# Fitting a minibinder to the immunity protein Imm1

The starting design is a 71-residue minibinder that rests its strands, a loop and a helix against Imm1, an immunity protein from Actinomycetes. Every structure here is computed, and every effect on binding is a prediction, not a measurement.

Target sequence: MTATRALTADGTVHDSPDAEQLYDLLSELNLTFPFLVVERADGRDPEQHYIQVHLAEDGSCLVEHRDGGPDQHFRAVVGPPYAMKGHDEVAALVTSWARDDGEWRQRGQWQRVRV

Starting binder sequence: SNYEPKITHELKERETEEGEERYVVLTIEVTDENGKSFVFEVEVSAEDFGLSFLKRLGDIIEKEVEKRFNQ

Here is the predicted structure of the unmutated complex.
Amino acid sequence: MTATRALTADGTVHDSPDAEQLYDLLSELNLTFPFLVVERADGRDPEQHYIQVHLAEDGSCLVEHRDGGPDQHFRAVVGPPYAMKGHDEVAALVTSWARDDGEWRQRGQWQRVRV
Amino acid sequence: SNYEPKITHELKERETEEGEERYVVLTIEVTDENGKSFVFEVEVSAEDFGLSFLKRLGDIIEKEVEKRFNQ
């Protein structure tokens, strides 16, 4: 019951996409439209509660999430370059985050990032 | 059956009738168990270079291996 909003690189907005919709959005990433942002839309500040997937030129995905503030910003690289087992992993990670079920914290090899 | 191809990429631009187009050239080197290798290239537009394409890349490489190493 956690409302979200997904924003694609081409500017399209999807309100509370389910797992199947998130999988489709992630499979549509490409180097022209290389990112998807999913933010909380449940009263939390969306600028401080989001997850982003960015497709890199080598086919790996950079995943970042912010958990309440800029000091709580986390980054993981998912999938080895060019070896595409990573699509299902990225989809599972983003879906877990969107459901807010806590599993994403264990699935990703998160590194805390300070700017 | 199991091999680890070496893949590199180059992001390039070309002029088309509709303007500039970005595309990726993948250079793929595959080495067999005897140390013999071959190299081939795959071109893909930036718009098509995405997770769906990368999922299929393994199949593309396998087909090329079968053509070259199965006489």

From the binder's strands, Ile7, His9 and Leu26 gather around the target's Tyr82. The binder's loop residues Ala46 and Phe49 form backbone hydrogen bonds with the target's Leu31, and its helix sets Leu51 against the target's Cys61 and His87. Each variant is compared with the parent, the best design so far.

## The helix and the loop before it

What happens when serine 52, a helix residue that only grazes the target's Ser27, goes to threonine? Predicted affinity holds steady, and the parent stays. Thr52 hydrogen-bonds to the backbone of that serine, to no evident benefit.

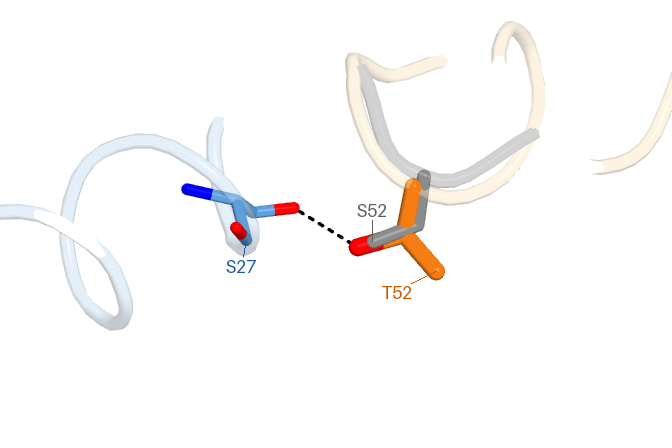
Serine 52 to threonine near the target's Ser27, with the old side chain gray, the new one orange and target residues blue. Only one of the repeated predictions is pictured each time, with dashes for its possible hydrogen bonds; the text goes by what most predictions agree on, which may be fewer bonds.

Further along the helix, Leu54 lies against the target's Gly59. What about leucine 54 to valine? Predicted affinity decreases. Val54 meets the target's Pro81, Tyr82 and Gly86 instead, and the binder's Phe49 loses touch with target Glu57. A shorter side chain, branched near the backbone, may seat the helix differently.

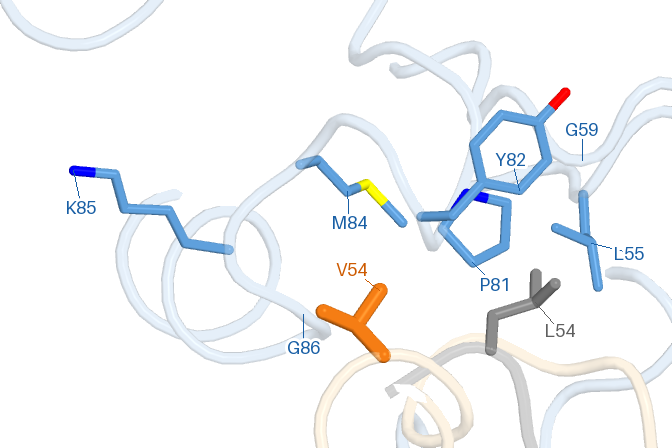
Leucine 54 to valine among the target's Gly59, Pro81, Tyr82 and Gly86.

In the loop, Phe49 nestles against the target's Leu31, Glu57 and Gly59. How does phenylalanine 49 to isoleucine fare? Predicted affinity decreases sharply. No reliable bound arrangement emerges, which suggests that greasiness alone cannot replace the flat ring.

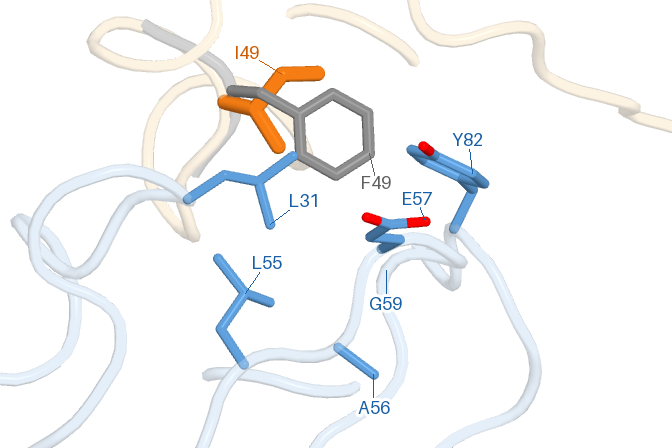
Phenylalanine 49 to isoleucine near the target's Leu31, Glu57 and Gly59.

Back where the binder brushes the target's Ser27, what does serine 52 to arginine do? Predicted affinity increases, and this variant becomes the parent. Arg52 hydrogen-bonds to that serine, and its long, positive side chain probably suits the acidic target residue next door, Glu28.

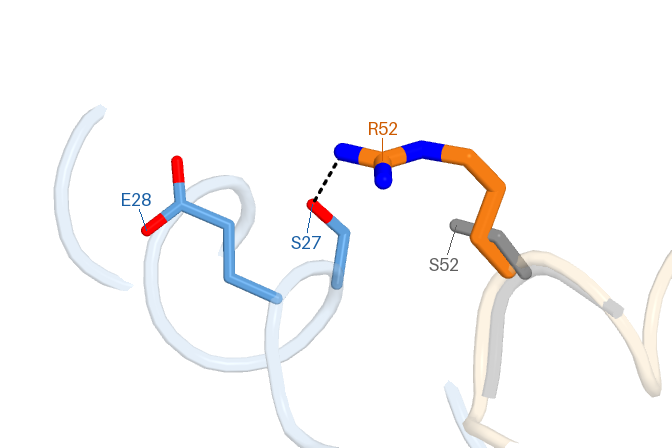
Serine 52 to arginine beside the target's Ser27 and Glu28.

The loop's Glu47 touches the target's Thr32 and makes a backbone hydrogen bond to target Asn30. Does glutamate 47 to aspartate matter? Predicted affinity is essentially unchanged, so the swap is left behind. Asp47 keeps the backbone bond and adds a hydrogen bond to Thr32; either acid seems to fit.

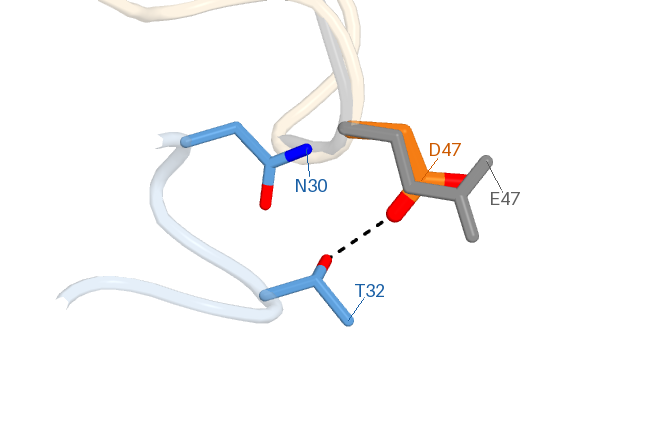
Glutamate 47 to aspartate beside the target's Asn30 and Thr32.

## Along the helix face

Arg52 bonds to the target's Ser27, while Leu54 covers target Gly59. What comes of pairing arginine 52 to histidine with leucine 54 to methionine? Predicted affinity decreases. His52 hardly reaches the serine, while Met54 keeps the glycine contact and adds target Tyr82. Losing arginine's reach and charge could explain the result, but either swap may be responsible.

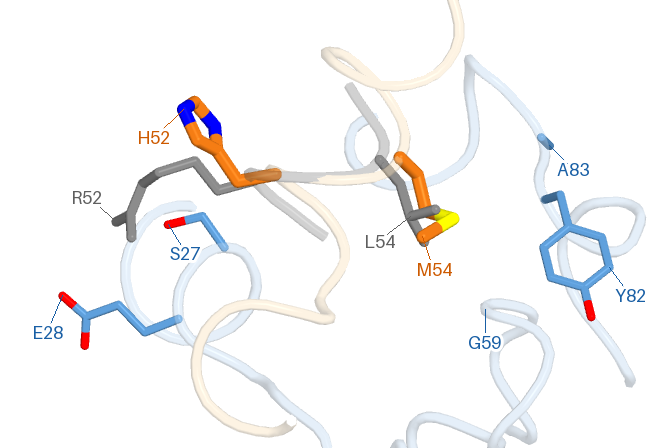
Arginine 52 to histidine and leucine 54 to methionine, with the target's Ser27, Glu28, Gly59 and Tyr82.

With Arg52 in the parent, how does leucine 54 to valine play out over the target's Gly59? This time the decrease in predicted affinity is large, and the complex cannot be modelled with confidence. Valine has now lost on two backgrounds, perhaps because it is short and less at home in a helix.

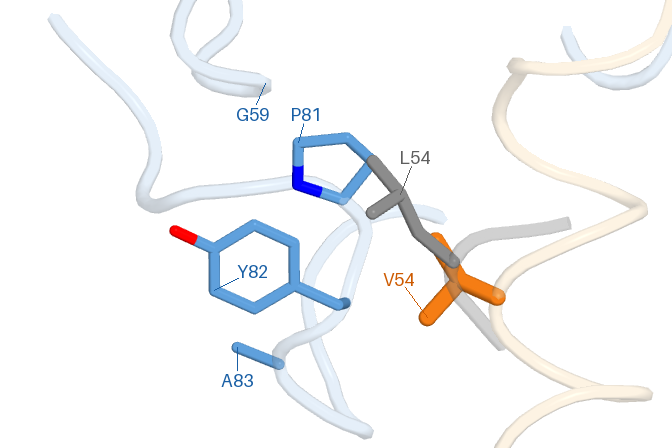
Leucine 54 to valine near the target's Gly59, Pro81, Tyr82 and Ala83.

Leu51 touches the target's Leu26, Cys61 and His87, close to where Leu54 meets target Gly59. What if leucine 51 goes to phenylalanine and leucine 54 to threonine? Together they decrease predicted affinity. Phe51 trades the target's Leu26 for its Pro81 and Gly86, and Thr54 bonds to that proline's backbone. The binder's Arg22 gains a salt bridge to target Glu57, but Phe49 slips off Glu57 and Gly59, suggesting a shifted interface.

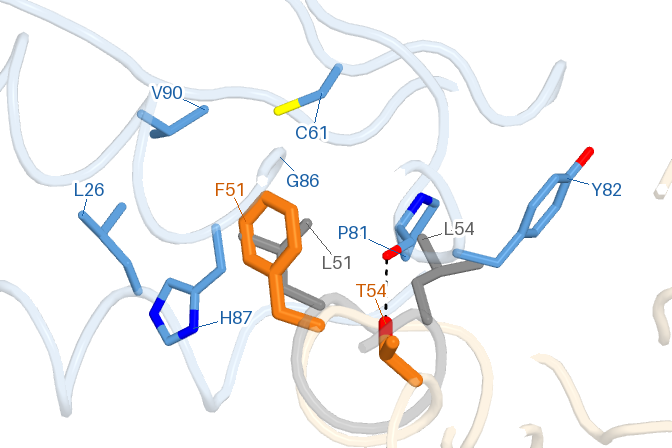
Leucine 51 to phenylalanine and leucine 54 to threonine, with the target's Cys61, Pro81, Gly86 and His87.

## Around the target's Glu57

On the first strand, His9 leans on the target's Glu57 and Asp58 and hydrogen-bonds to its Tyr82. What is the effect of histidine 9 to alanine? Predicted affinity decreases. Ala9 just skims Glu57, and a methyl group has no way to keep the side-chain hydrogen bond.

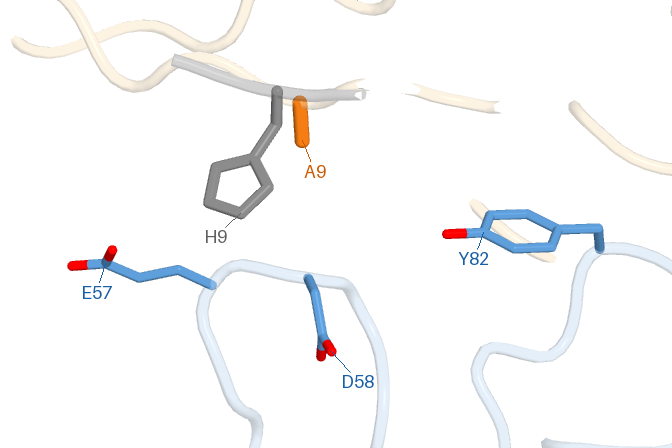
Histidine 9 to alanine beside the target's Glu57, Asp58 and Tyr82.

Phe49 sits against the target's Leu31, Glu57 and Gly59, and the helix's Lys55 bonds to target Tyr23 and Asp88. How about phenylalanine 49 to tryptophan with lysine 55 to threonine? The pair decreases predicted affinity. Trp49 holds on to Leu31 and bonds to the Glu57 backbone, but no longer lies against Glu57 or Gly59. Thr55 gives up lysine's partners for a bond to target His87. Either the bulkier ring or the lost salt bridge could be the cost.

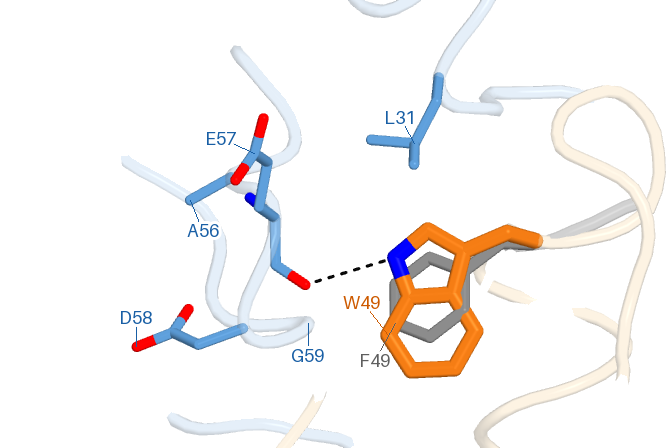
Phenylalanine 49 to tryptophan near the target's Leu31, Glu57 and Gly59.

Where His9 meets the target's Glu57, Asp58 and Tyr82, what does histidine 9 to valine bring? Again, predicted affinity decreases. Val9 makes only glancing contact with the two acids. Like alanine, it probably lacks the reach and polarity this spot favors.

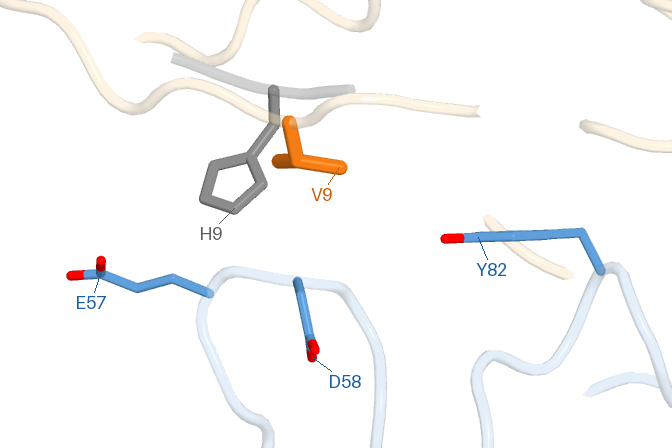
Histidine 9 to valine beside the target's Glu57, Asp58 and Tyr82.

And phenylalanine 49 to leucine, in the ring's place among the target's Leu31, Glu57 and Gly59? The result is a steep decrease in predicted affinity. Leu49 keeps its backbone bond and contact with Leu31 but loses the other two. Phenylalanine's particular shape seems to be what spans this surface.

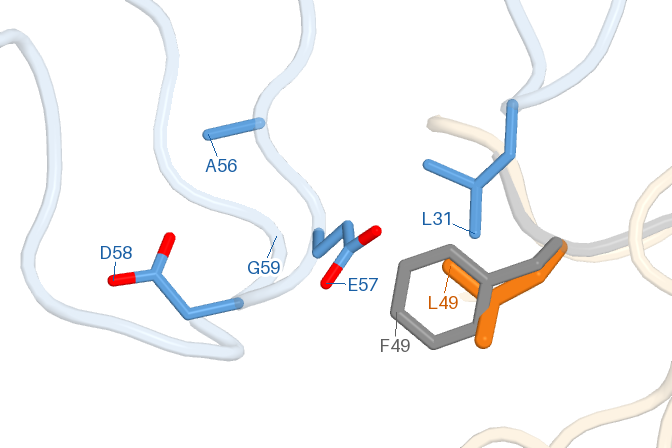
Phenylalanine 49 to leucine near the target's Leu31, Glu57 and Gly59.

## The helix and the periphery

What does leucine 51 to phenylalanine do alone, against the target's Leu26, Cys61 and His87? Predicted affinity increases, giving a new parent. Phe51 keeps all three partners, probably filling the space more fully, and the binder's Phe49 picks up target Asp58. This points to Thr54 as the trouble in the earlier pair.

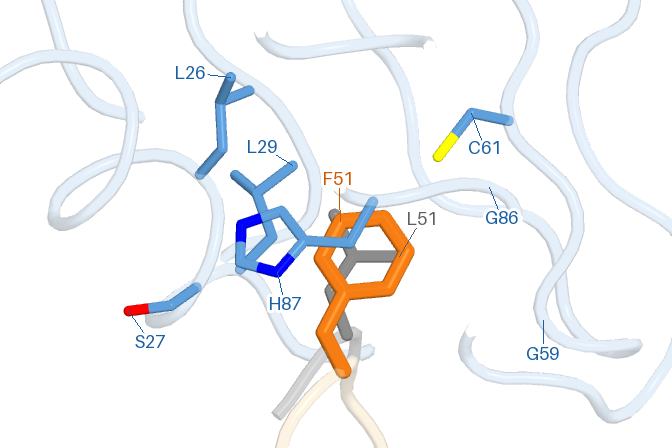
Leucine 51 to phenylalanine against the target's Leu26, Cys61 and His87.

Neither Lys36, on the third strand, nor Gly58, in the helix, makes lasting contact with Imm1. What follows from lysine 36 to arginine plus glycine 58 to proline? Predicted affinity increases, and both swaps join the parent. The new residues also stay clear of the target, while Phe51 exchanges target Leu26 for Gly86. The contacts do not explain the gain, and neither swap can be credited alone.

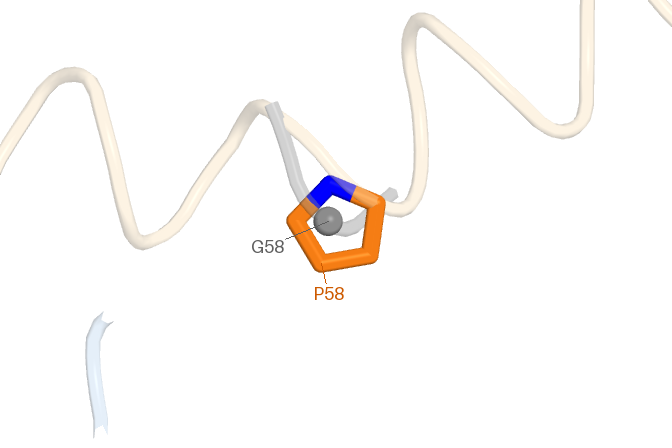
Glycine 58 to proline, with no target residue near enough to draw.

Pro5, in a loop near the binder's N-terminus, has no regular target partner. Does proline 5 to phenylalanine register? It does: predicted affinity decreases. Phe5 finds no partner either, but the helix contacts rearrange, with Leu54 leaving target Ala83 and Lys55 leaving target Met84. Proline's rigidity may help hold the binder's shape.

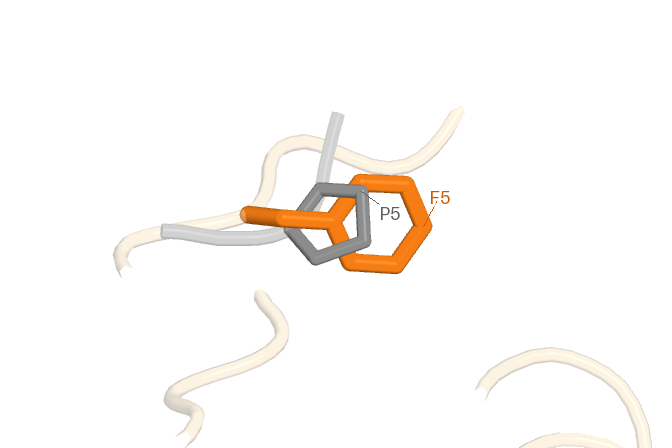
Proline 5 to phenylalanine, with no target residue within drawing range.

Its neighbor Glu4 also lacks a steady target contact. What about glutamate 4 to threonine together with proline 5 to phenylalanine? Predicted affinity decreases markedly. Neither new residue engages Imm1, yet His9 stops pressing on target Tyr82 and Leu54 leaves target Ala83. Thr4 appears to deepen the loss seen with Phe5 alone, presumably indirectly.

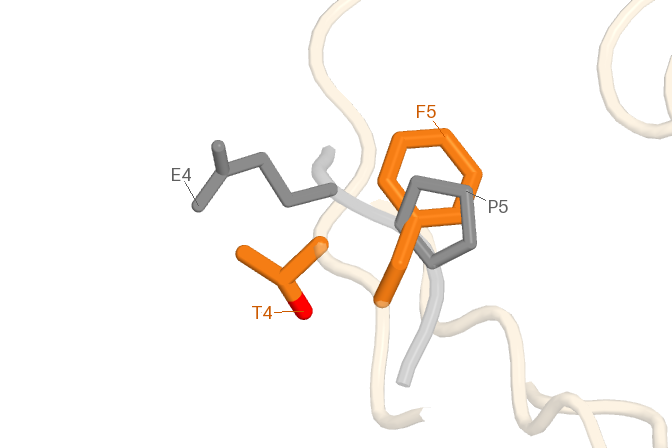
Glutamate 4 to threonine and proline 5 to phenylalanine, with no target residue close enough to show.

## What Imm1 wants from a binder

The best design carries Arg36, Phe51, Arg52 and Pro58. Its interface is modelled with confidence, and its predicted affinity is far above that of the starting design.

Final binder sequence: SNYEPKITHELKERETEEGEERYVVLTIEVTDENGRSFVFEVEVSAEDFGFRFLKRLPDIIEKEVEKRFNQ

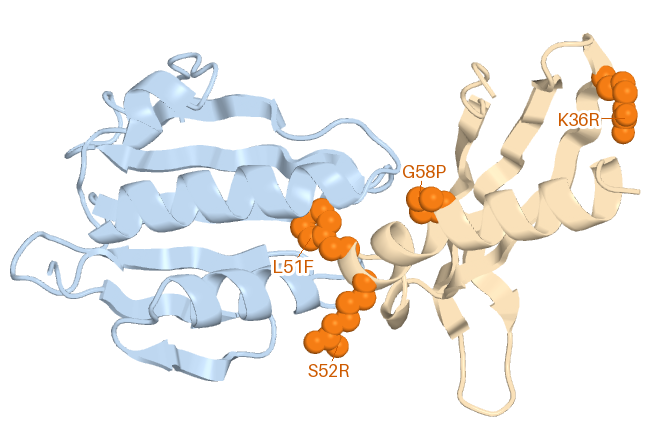
The final complex, with the target pale blue, the binder pale orange and the changed side chains as orange spheres.

The predictions favor two phenylalanines: one at binder position 49, spanning the target's Leu31, Glu57 and Gly59, and one at 51, against its Cys61, Gly86, His87 and Val90. They favor a long, positive side chain at 52, where arginine ends up in a salt bridge with target Glu28. Leucine suits position 54, over the target's Gly59 and Tyr82, and histidine suits position 9, bonding to target Glu57 and Tyr82. The loop's backbone pairs with target Leu31, and either acid serves at binder position 47.

The same predictions argue against isoleucine or leucine at 49, short branched residues at 54, small nonpolar ones at 9, and phenylalanine in place of Pro5. Arg36 and Pro58 are supported only as a pair, a reminder that residues away from the interface can matter too.